Designing a minibinder against a WXG100 family protein

A tryptophan on a loop stands out in this site, which is otherwise helical and rich in phenylalanine and leucine. The target is a WXG100 family type VII secretion target from Planctomycetia, possibly one domain of it, and the binder has 93 residues. All structures and changes in binding here are computed, not measured.

Target sequence: MPLDPLNLAPLTDAQNRFRREFNDFARLWQETKQDWRDDRAVQFEREFLAPLGPSLSRFASTLAEFTETLRKSQAAINDTDQRSGELY

Starting binder: SSSARPLLLELYKFIAAPDVENPEIAIRLTKAAINLITVVIEQLAEEADSEDELDEAESEAEEAEEKLNPSARKYFENNVMPALKKAKKKKKQ

Predicted structure:
Amino acid sequence: MPLDPLNLAPLTDAQNRFRREFNDFARLWQETKQDWRDDRAVQFEREFLAPLGPSLSRFASTLAEFTETLRKSQAAINDTDQRSGELY
Amino acid sequence: SSSARPLLLELYKFIAAPDVENPEIAIRLTKAAINLITVVIEQLAEEADSEDELDEAESEAEEAEEKLNPSARKYFENNVMPALKKAKKKKKQ
Repeated sequence: MPLDPLNLAPLTDAQNRFRREFNDFARLWQETKQDWRDDRAVQFEREFLAPLGPSLSRFASTLAEFTETLRKSQAAINDTDQRSGELY
Repeated sequence: SSSARPLLLELYKFIAAPDVENPEIAIRLTKAAINLITVVIEQLAEEADSEDELDEAESEAEEAEEKLNPSARKYFENNVMPALKKAKKKKKQ
């Protein structure tokens, strides 16, 4: 049962949307390379896609770390609530 | 604190890179990158302490639009500018 004393939904949604959009971008590029193989495609990948990759990876890592820290806080809140609500 | 703004700036550079002579599929890649930009803007809104960072991001988006491939410019206007306006409204409450 989700508890939301901190507004975590935007961060979780952003992480899930980022993964989806990044995966779609990467898939589209792989599909593109099947049909676009000339010197312009090689130059485009080298000049623009290759430099972008490290920035995307850093963002994904930072977002995951930030989101994980907040998830641990939310999980601690949920665990406290569940222990309070346990009945035998 | 945030990695959202550095990535946003890199994505702005990426979408400005292709010229109009790129294949139609390269334009689809540019639109996919614009979708990534909207997600990064949403994260920037969560990380920003004030509207000032969002105002700067809006100014940088306007600069990027000027350099953008004409074939993708309408898509950028329809997706990035509304995302920035929404993020700024959210900060105002």

Each mutant is built from the current lead, the best design so far, and compared with it. Changes are always in the binder, and the residues they touch belong to the target.

Problem: L36 of the binder lies against target F18, E21, F22 and F25, while its E46 has no steady partner. What happens with L to Y at position 36 and E to Y at position 46?

Solution: The mutant is far inferior by the score and cannot be placed reliably on the target. Tyrosine may be too bulky or polar for the phenylalanine cluster, though this pair cannot separate the two changes.

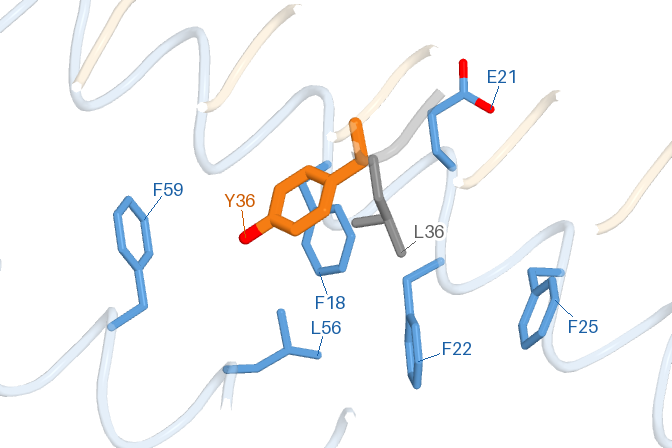
L to Y at position 36 near target F18, E21, F22 and F25, with the old side chain gray, the new one orange and target residues blue. Dashes in these pictures mark polar contacts in a single prediction; the text counts only contacts that most of the models share.

Problem: Binder A26, in the second helix, makes no lasting contact. What does A to F at position 26 do?

Solution: Predicted affinity increases, and this becomes the current lead. The ring reaches target F44, and binder K13 and P18 now meet target F48. Phenylalanine probably covers aromatic surface that alanine is too short to reach.

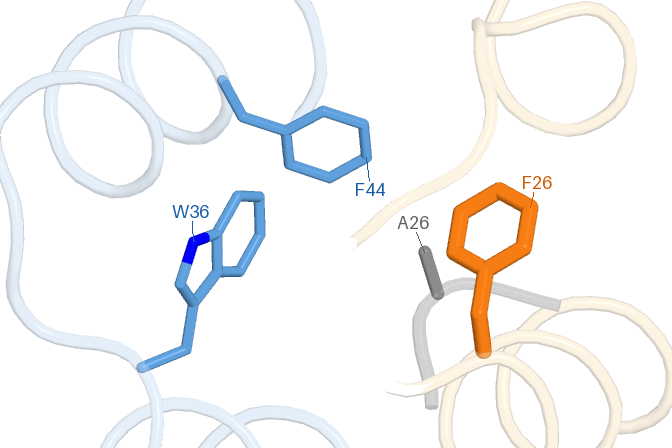
A to F at position 26, with target W36 and F44.

Problem: Binder E10, in the first helix, only grazes target P51, L52 and S55. How does E to F at position 10 fare?

Solution: The mutant is predicted to bind far more weakly, and its placement is uncertain. There may be no room for a rigid ring at this edge.

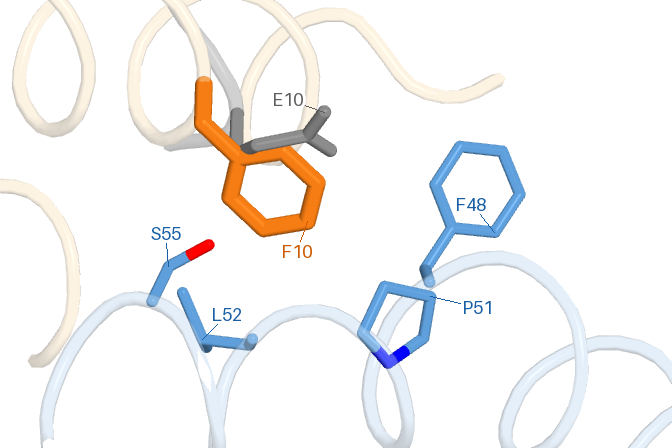
E to F at position 10, with target F48, P51, L52 and S55.

Problem: Binder S3 rests against target T62 at the start of the first helix. What follows from S to P at position 3?

Solution: The modelled interaction gets much weaker. The binder shifts, proline meets target F66, and binder K13 loses target F48. Proline lacks serine's hydroxyl and constrains the backbone, either of which could unseat this end.

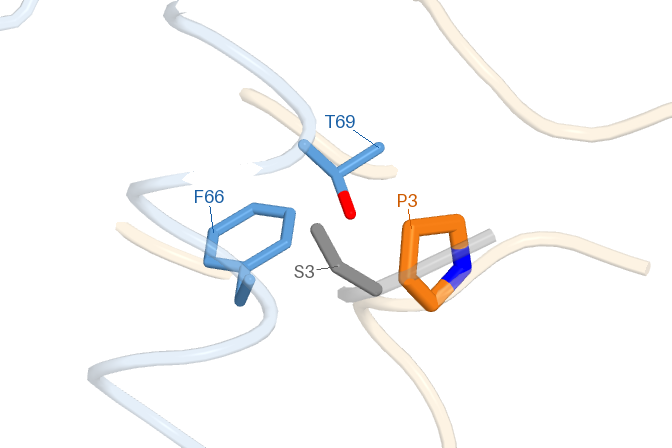
S to P at position 3, with target F66 and T69 and the old binder laid onto the new pose.

Problem: Neither E46 nor A72 of the binder touches the target consistently. What about E to Y at position 46 with A to V at position 72?

Solution: The pair is predicted to be neutral and is not kept. Tyrosine reaches target L3 and L11, valine stays off the interface, and binder K13 and A17 lose target F48 and F44. Gains and losses may cancel. The tolerance of tyrosine here points to position 36 as the first mutant's likely trouble.

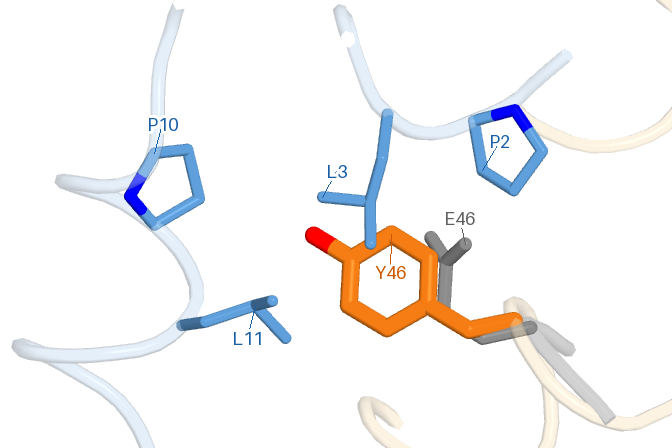
E to Y at position 46, with target P2, L3, P10 and L11.

Problem: Binder S3 touches target T62, and binder F14 nestles among target F25, F44, F48, L49 and L52. What comes of S to W at position 3 and F to I at position 14?

Solution: Predicted affinity decreases sharply. Tryptophan spreads over target F59, T62 and L63, and binder E10 gains a hydrogen bond to target S55, but binder A4 loses target F59. Isoleucine no longer reaches target F25 or F44. An underfilled aromatic pocket is plausible, although the tryptophan may share the blame.

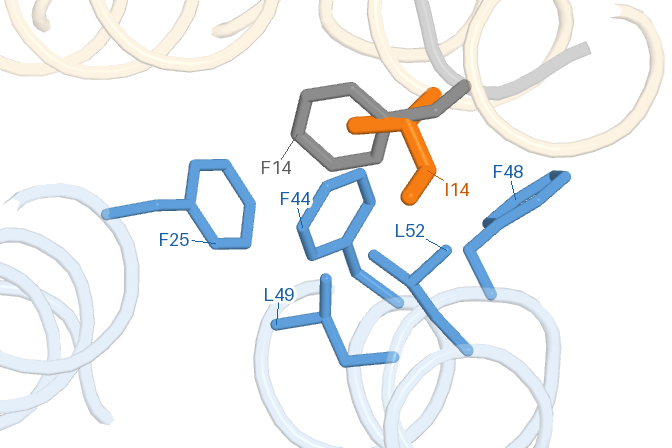
F to I at position 14, with target F25, F44, F48, L49 and L52.

Problem: Binder R28 touches target L28 and forms a salt bridge with target E31, while binder V39 lies against target R17 and F18. What is the effect of R to F at position 28 and V to F at position 39?

Solution: The pair is predicted to be strongly deleterious, and no dependable bound arrangement emerges. Phenylalanine cannot form the salt bridge and may crowd the space that valine fills; either could matter.

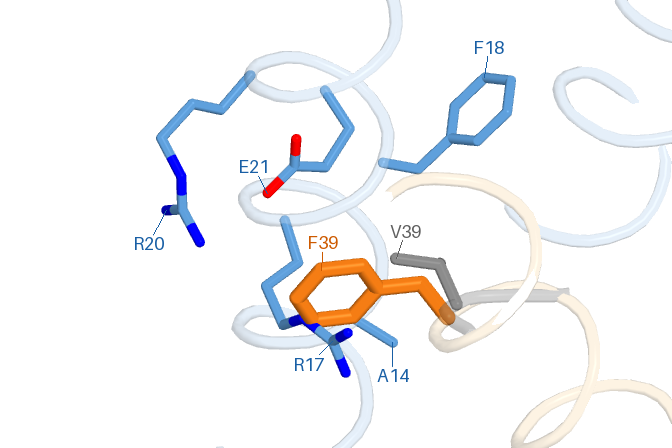
V to F at position 39, with target A14, R17, F18 and E21 and the mutant laid onto the earlier design's pose.

Problem: Binder Q43 contacts target F59, and binder E47, in the following loop, skims target T62. How do Q to V at position 43 and E to D at position 47 compare?

Solution: The mutant is predicted to bind more tightly, and both changes enter the current lead. Valine touches target F59 and L63, and aspartate brushes target F66. Binder L7, L36 and E46 pick up target F18, L56 and P10, respectively. A compact nonpolar side chain plausibly suits this oily patch better than an amide, but neither change is tested alone.

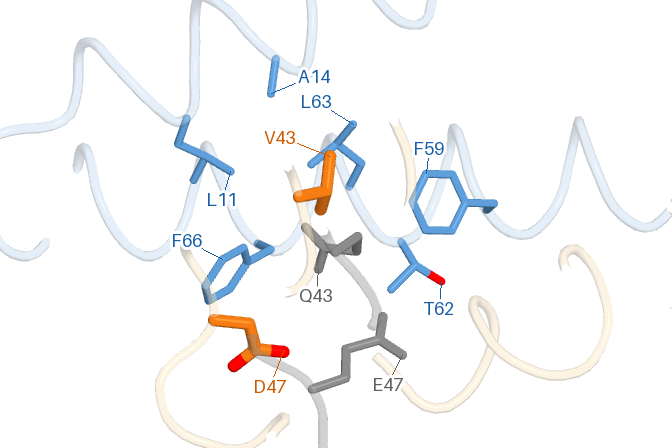
Q to V at position 43 and E to D at position 47, with target F59, T62, L63 and F66.

Problem: Binder E46 now leans on target P10 and L11. What does E to Y at position 46 do by itself?

Solution: Predicted affinity is about the same, so glutamate stays. Tyrosine keeps those neighbors and adds target F66, showing that extra contact need not improve the score.

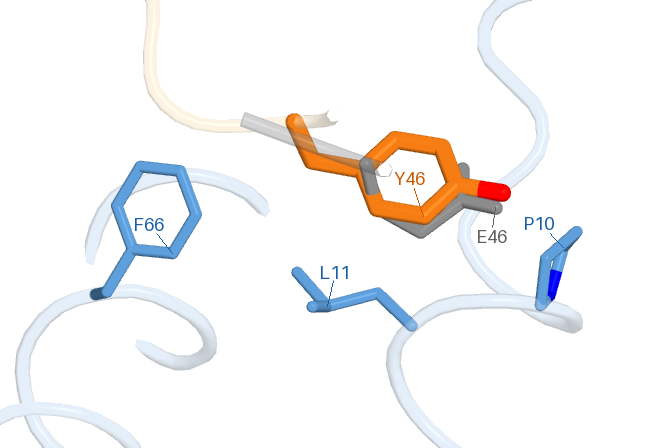
E to Y at position 46, with target P10, L11 and F66.

Problem: Binder E10 now sits against target L52. What happens with E to S at position 10?

Solution: The change is predicted to be neutral and is not adopted. Serine still touches target L52. Beside the phenylalanine result, this suggests that the charge is dispensable but a bulky nonpolar ring fits poorly.

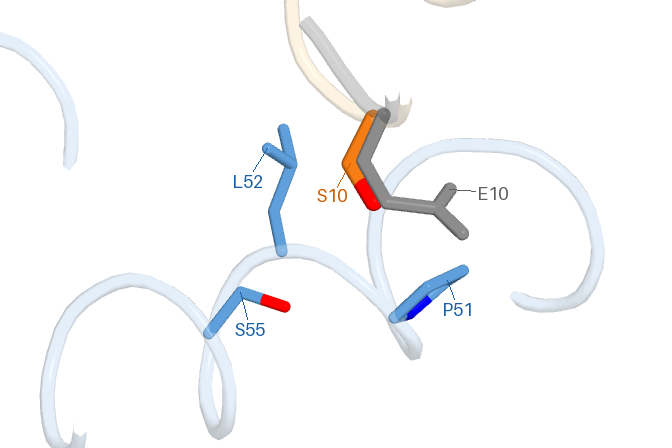
E to S at position 10, with target P51, L52 and S55.

Problem: Binder S1 just brushes target T62, and binder F26 lies against target W36 and F44. What follows from S to Q at position 1 and F to A at position 26?

Solution: The modelled interaction gets weaker. Neither new residue holds a contact, binder S3 loses a hydrogen bond to target T62, and binder K13 loses target F48. Since adding the ring alone helped earlier, its removal is the likelier cause.

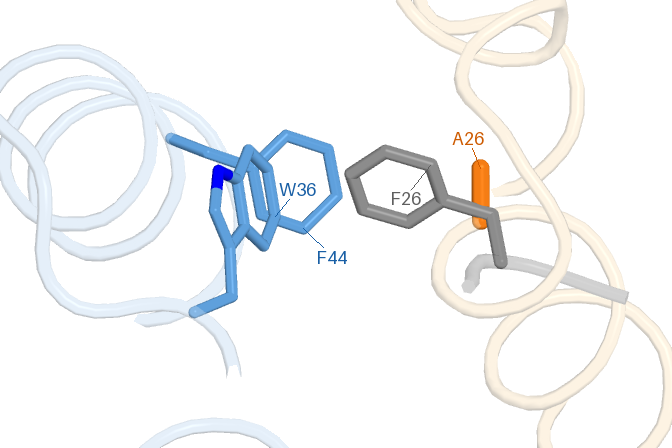
F to A at position 26, with target W36 and F44.

Problem: Binder L7 touches target F18, S55, L56 and F59, and binder V40 touches target F18 and F59. How do L to Y at position 7 and V to Q at position 40 fare?

Solution: The mutant is inferior by the score. Tyrosine leaves target F18 and L56, reaches R58 and hydrogen bonds to T62, a bond that binder S3 loses. Glutamine keeps only target F59. Bulk at position 7 or polarity at position 40 may disturb this hydrophobic patch.

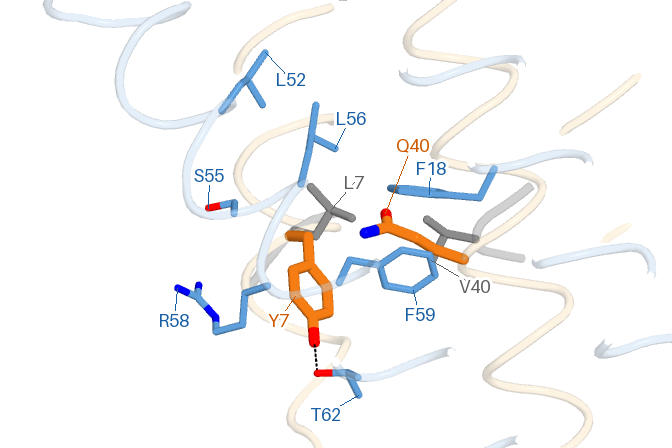
L to Y at position 7 and V to Q at position 40, with target F18, L56, R58, F59 and T62.

Problem: Binder R28 now touches just target L28, and binder E42 forms a salt bridge with target R17. What about R to E at position 28 and E to D at position 42?

Solution: The modelled interaction is essentially unchanged, and the current lead stands. Glutamate still meets target L28, and aspartate preserves the salt bridge. Position 28 apparently needs no positive charge here.

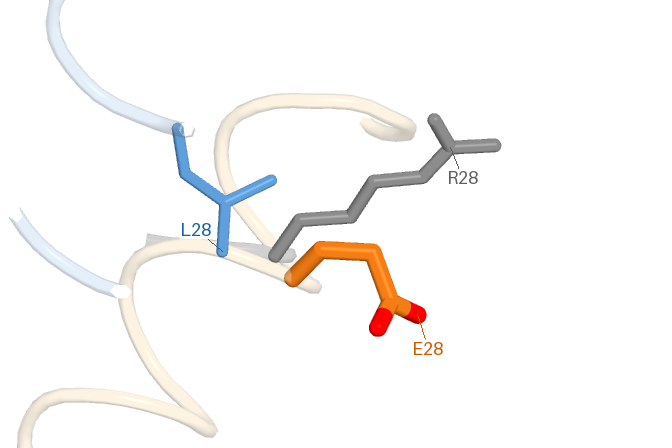
R to E at position 28, with target L28.

Problem: Binder S3 touches target F59 and hydrogen bonds to T62, while binder L36 contacts target F18, E21, F22, F25 and L56. What comes of S to F at position 3 and L to W at position 36?

Solution: Predicted affinity decreases. Tryptophan retains leucine's neighbors, while phenylalanine meets target F59, T62 and L63 without the hydrogen bond. Binder L29 gains target F44, and binder K13 loses target F48. The missing bond or crowding by either ring could be responsible.

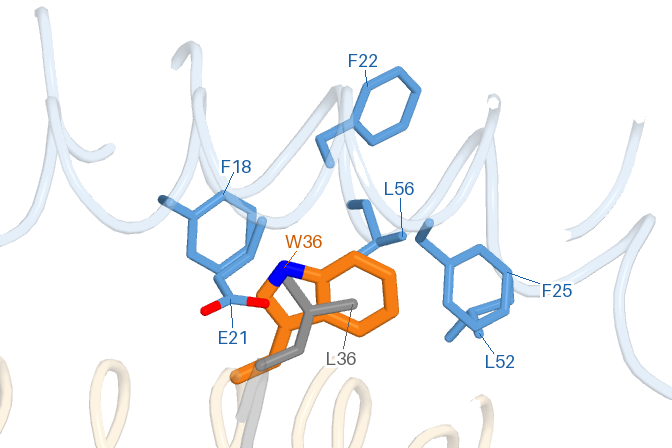
L to W at position 36, with target F18, E21, F22, F25 and L56.

Problem: With binder L36 in that same cluster, what does L to Q at position 36 do?

Solution: The mutant is predicted to bind far more weakly. Glutamine hydrogen bonds to the backbone of target F18 and still touches F18 and E21, but loses F22, F25 and L56. The polar bond apparently cannot replace the hydrophobic packing.

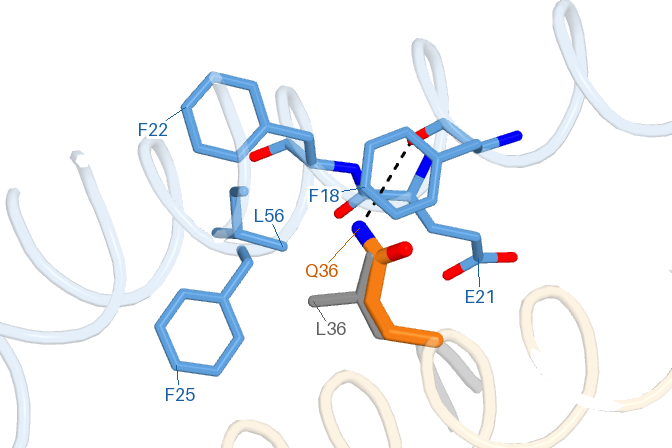
L to Q at position 36, with target F18, E21, F22, F25 and L56.

Problem: The neighbors of binder L36 include both the phenylalanines and acidic E21 of the target. What is the effect of L to K at position 36?

Solution: The change is predicted to be strongly deleterious, leaving the binder's placement unresolved. Burying a charge among rings probably costs more than the nearby glutamate can repay. Leucine seems to offer both the size and the oiliness this pocket favors.

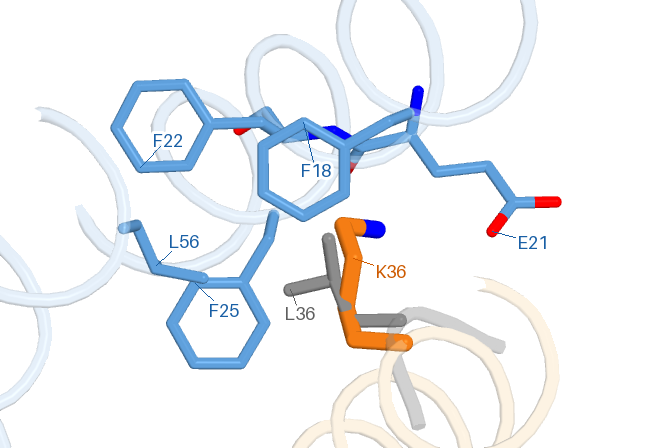
L to K at position 36, with target F18, E21, F22, F25 and L56.

Problem: Binder L7 lies against target F18, S55, L56 and F59, and binder I25 against target T32. What happens with L to A at position 7 and I to R at position 25?

Solution: The modelled interaction gets stronger, and both changes join the current lead. Alanine touches only target F59, while arginine keeps target T32 and adds W36. Binder L11 takes over target L56 from binder L36, and binder K13 hydrogen bonds to the backbone of target E47. Alanine may let the first helix settle, and arginine can lie favorably against a tryptophan ring, but the credit cannot be divided.

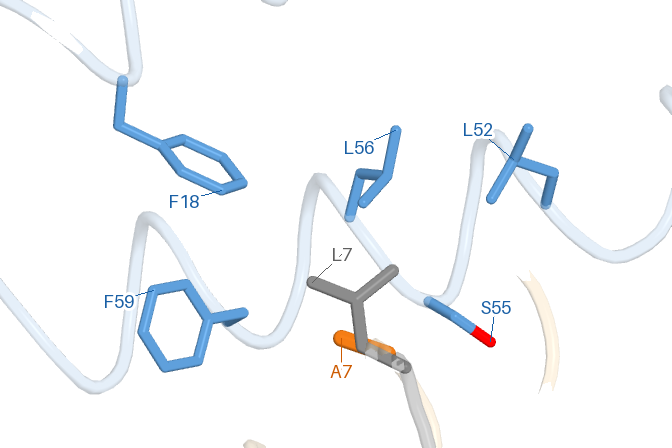
L to A at position 7, with target F18, L52, S55, L56 and F59.

Problem: Binder D19, in a loop, grazes target R40, and binder E46 rests on target P10 and L11. What follows from D to A at position 19 and E to Q at position 46?

Solution: The mutant is far inferior by the score. Alanine still grazes target R40, but glutamine has no steady partner, and the hydrogen bonds from binder K13 and N35 to target E47 and E21 disappear. Both changes remove a negative charge, yet position 46 tolerates uncharged tyrosine, so the contacts do not fully explain the drop.

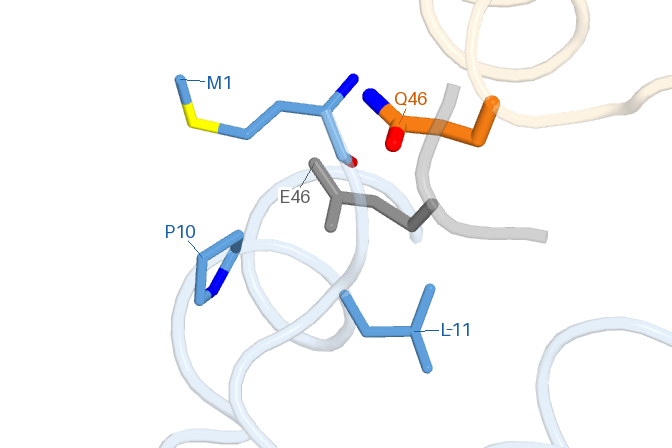
E to Q at position 46, with target M1, P10 and L11.

The best design overall carries A to F at position 26, Q to V at 43, E to D at 47, L to A at 7 and I to R at 25. It is far superior to the start by the score, and its interface is predicted with confidence.

Final binder: SSSARPALLELYKFIAAPDVENPERFIRLTKAAINLITVVIEVLAEDADSEDELDEAESEAEEAEEKLNPSARKYFENNVMPALKKAKKKKKQ

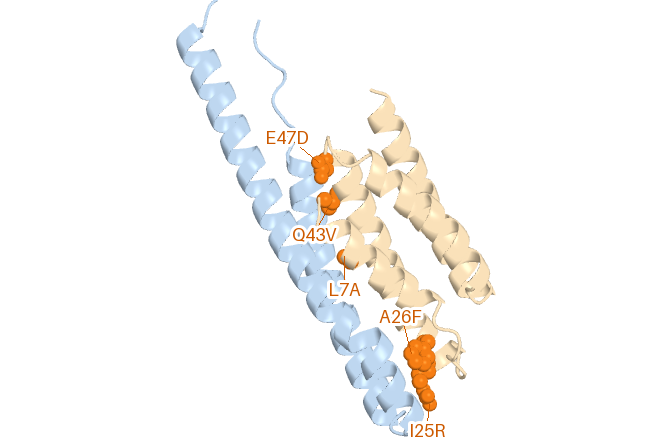
The final complex, with the target pale blue, the binder pale orange and side chains that differ from the start as orange spheres.

The predictions favor a fitted hydrophobic core. Leucine at binder position 36, against target F18, F22 and F25, is the best-supported requirement. Phenylalanine at position 26 covers target W36 and F44, and phenylalanine at 14 appears to suit the pocket between target F25, F44, L49 and L52. Compact side chains, alanine at 7 and valine at 39, 40 and 43, line target F18, F59 and L63, though the evidence for them comes from paired changes.

Around that core, the favored design has serine at 3 hydrogen bonding to target T62, arginine at 25 beside target W36, and an acid at 42 facing target R17. Positions 10, 28 and 46 allow some variation. The predictions argue against polar or charged residues at 36, proline at 3 and phenylalanine at 10. More tentatively, they disfavor large rings at 3, 7, 36 and 39, and removing the acids at 19 and 46 together.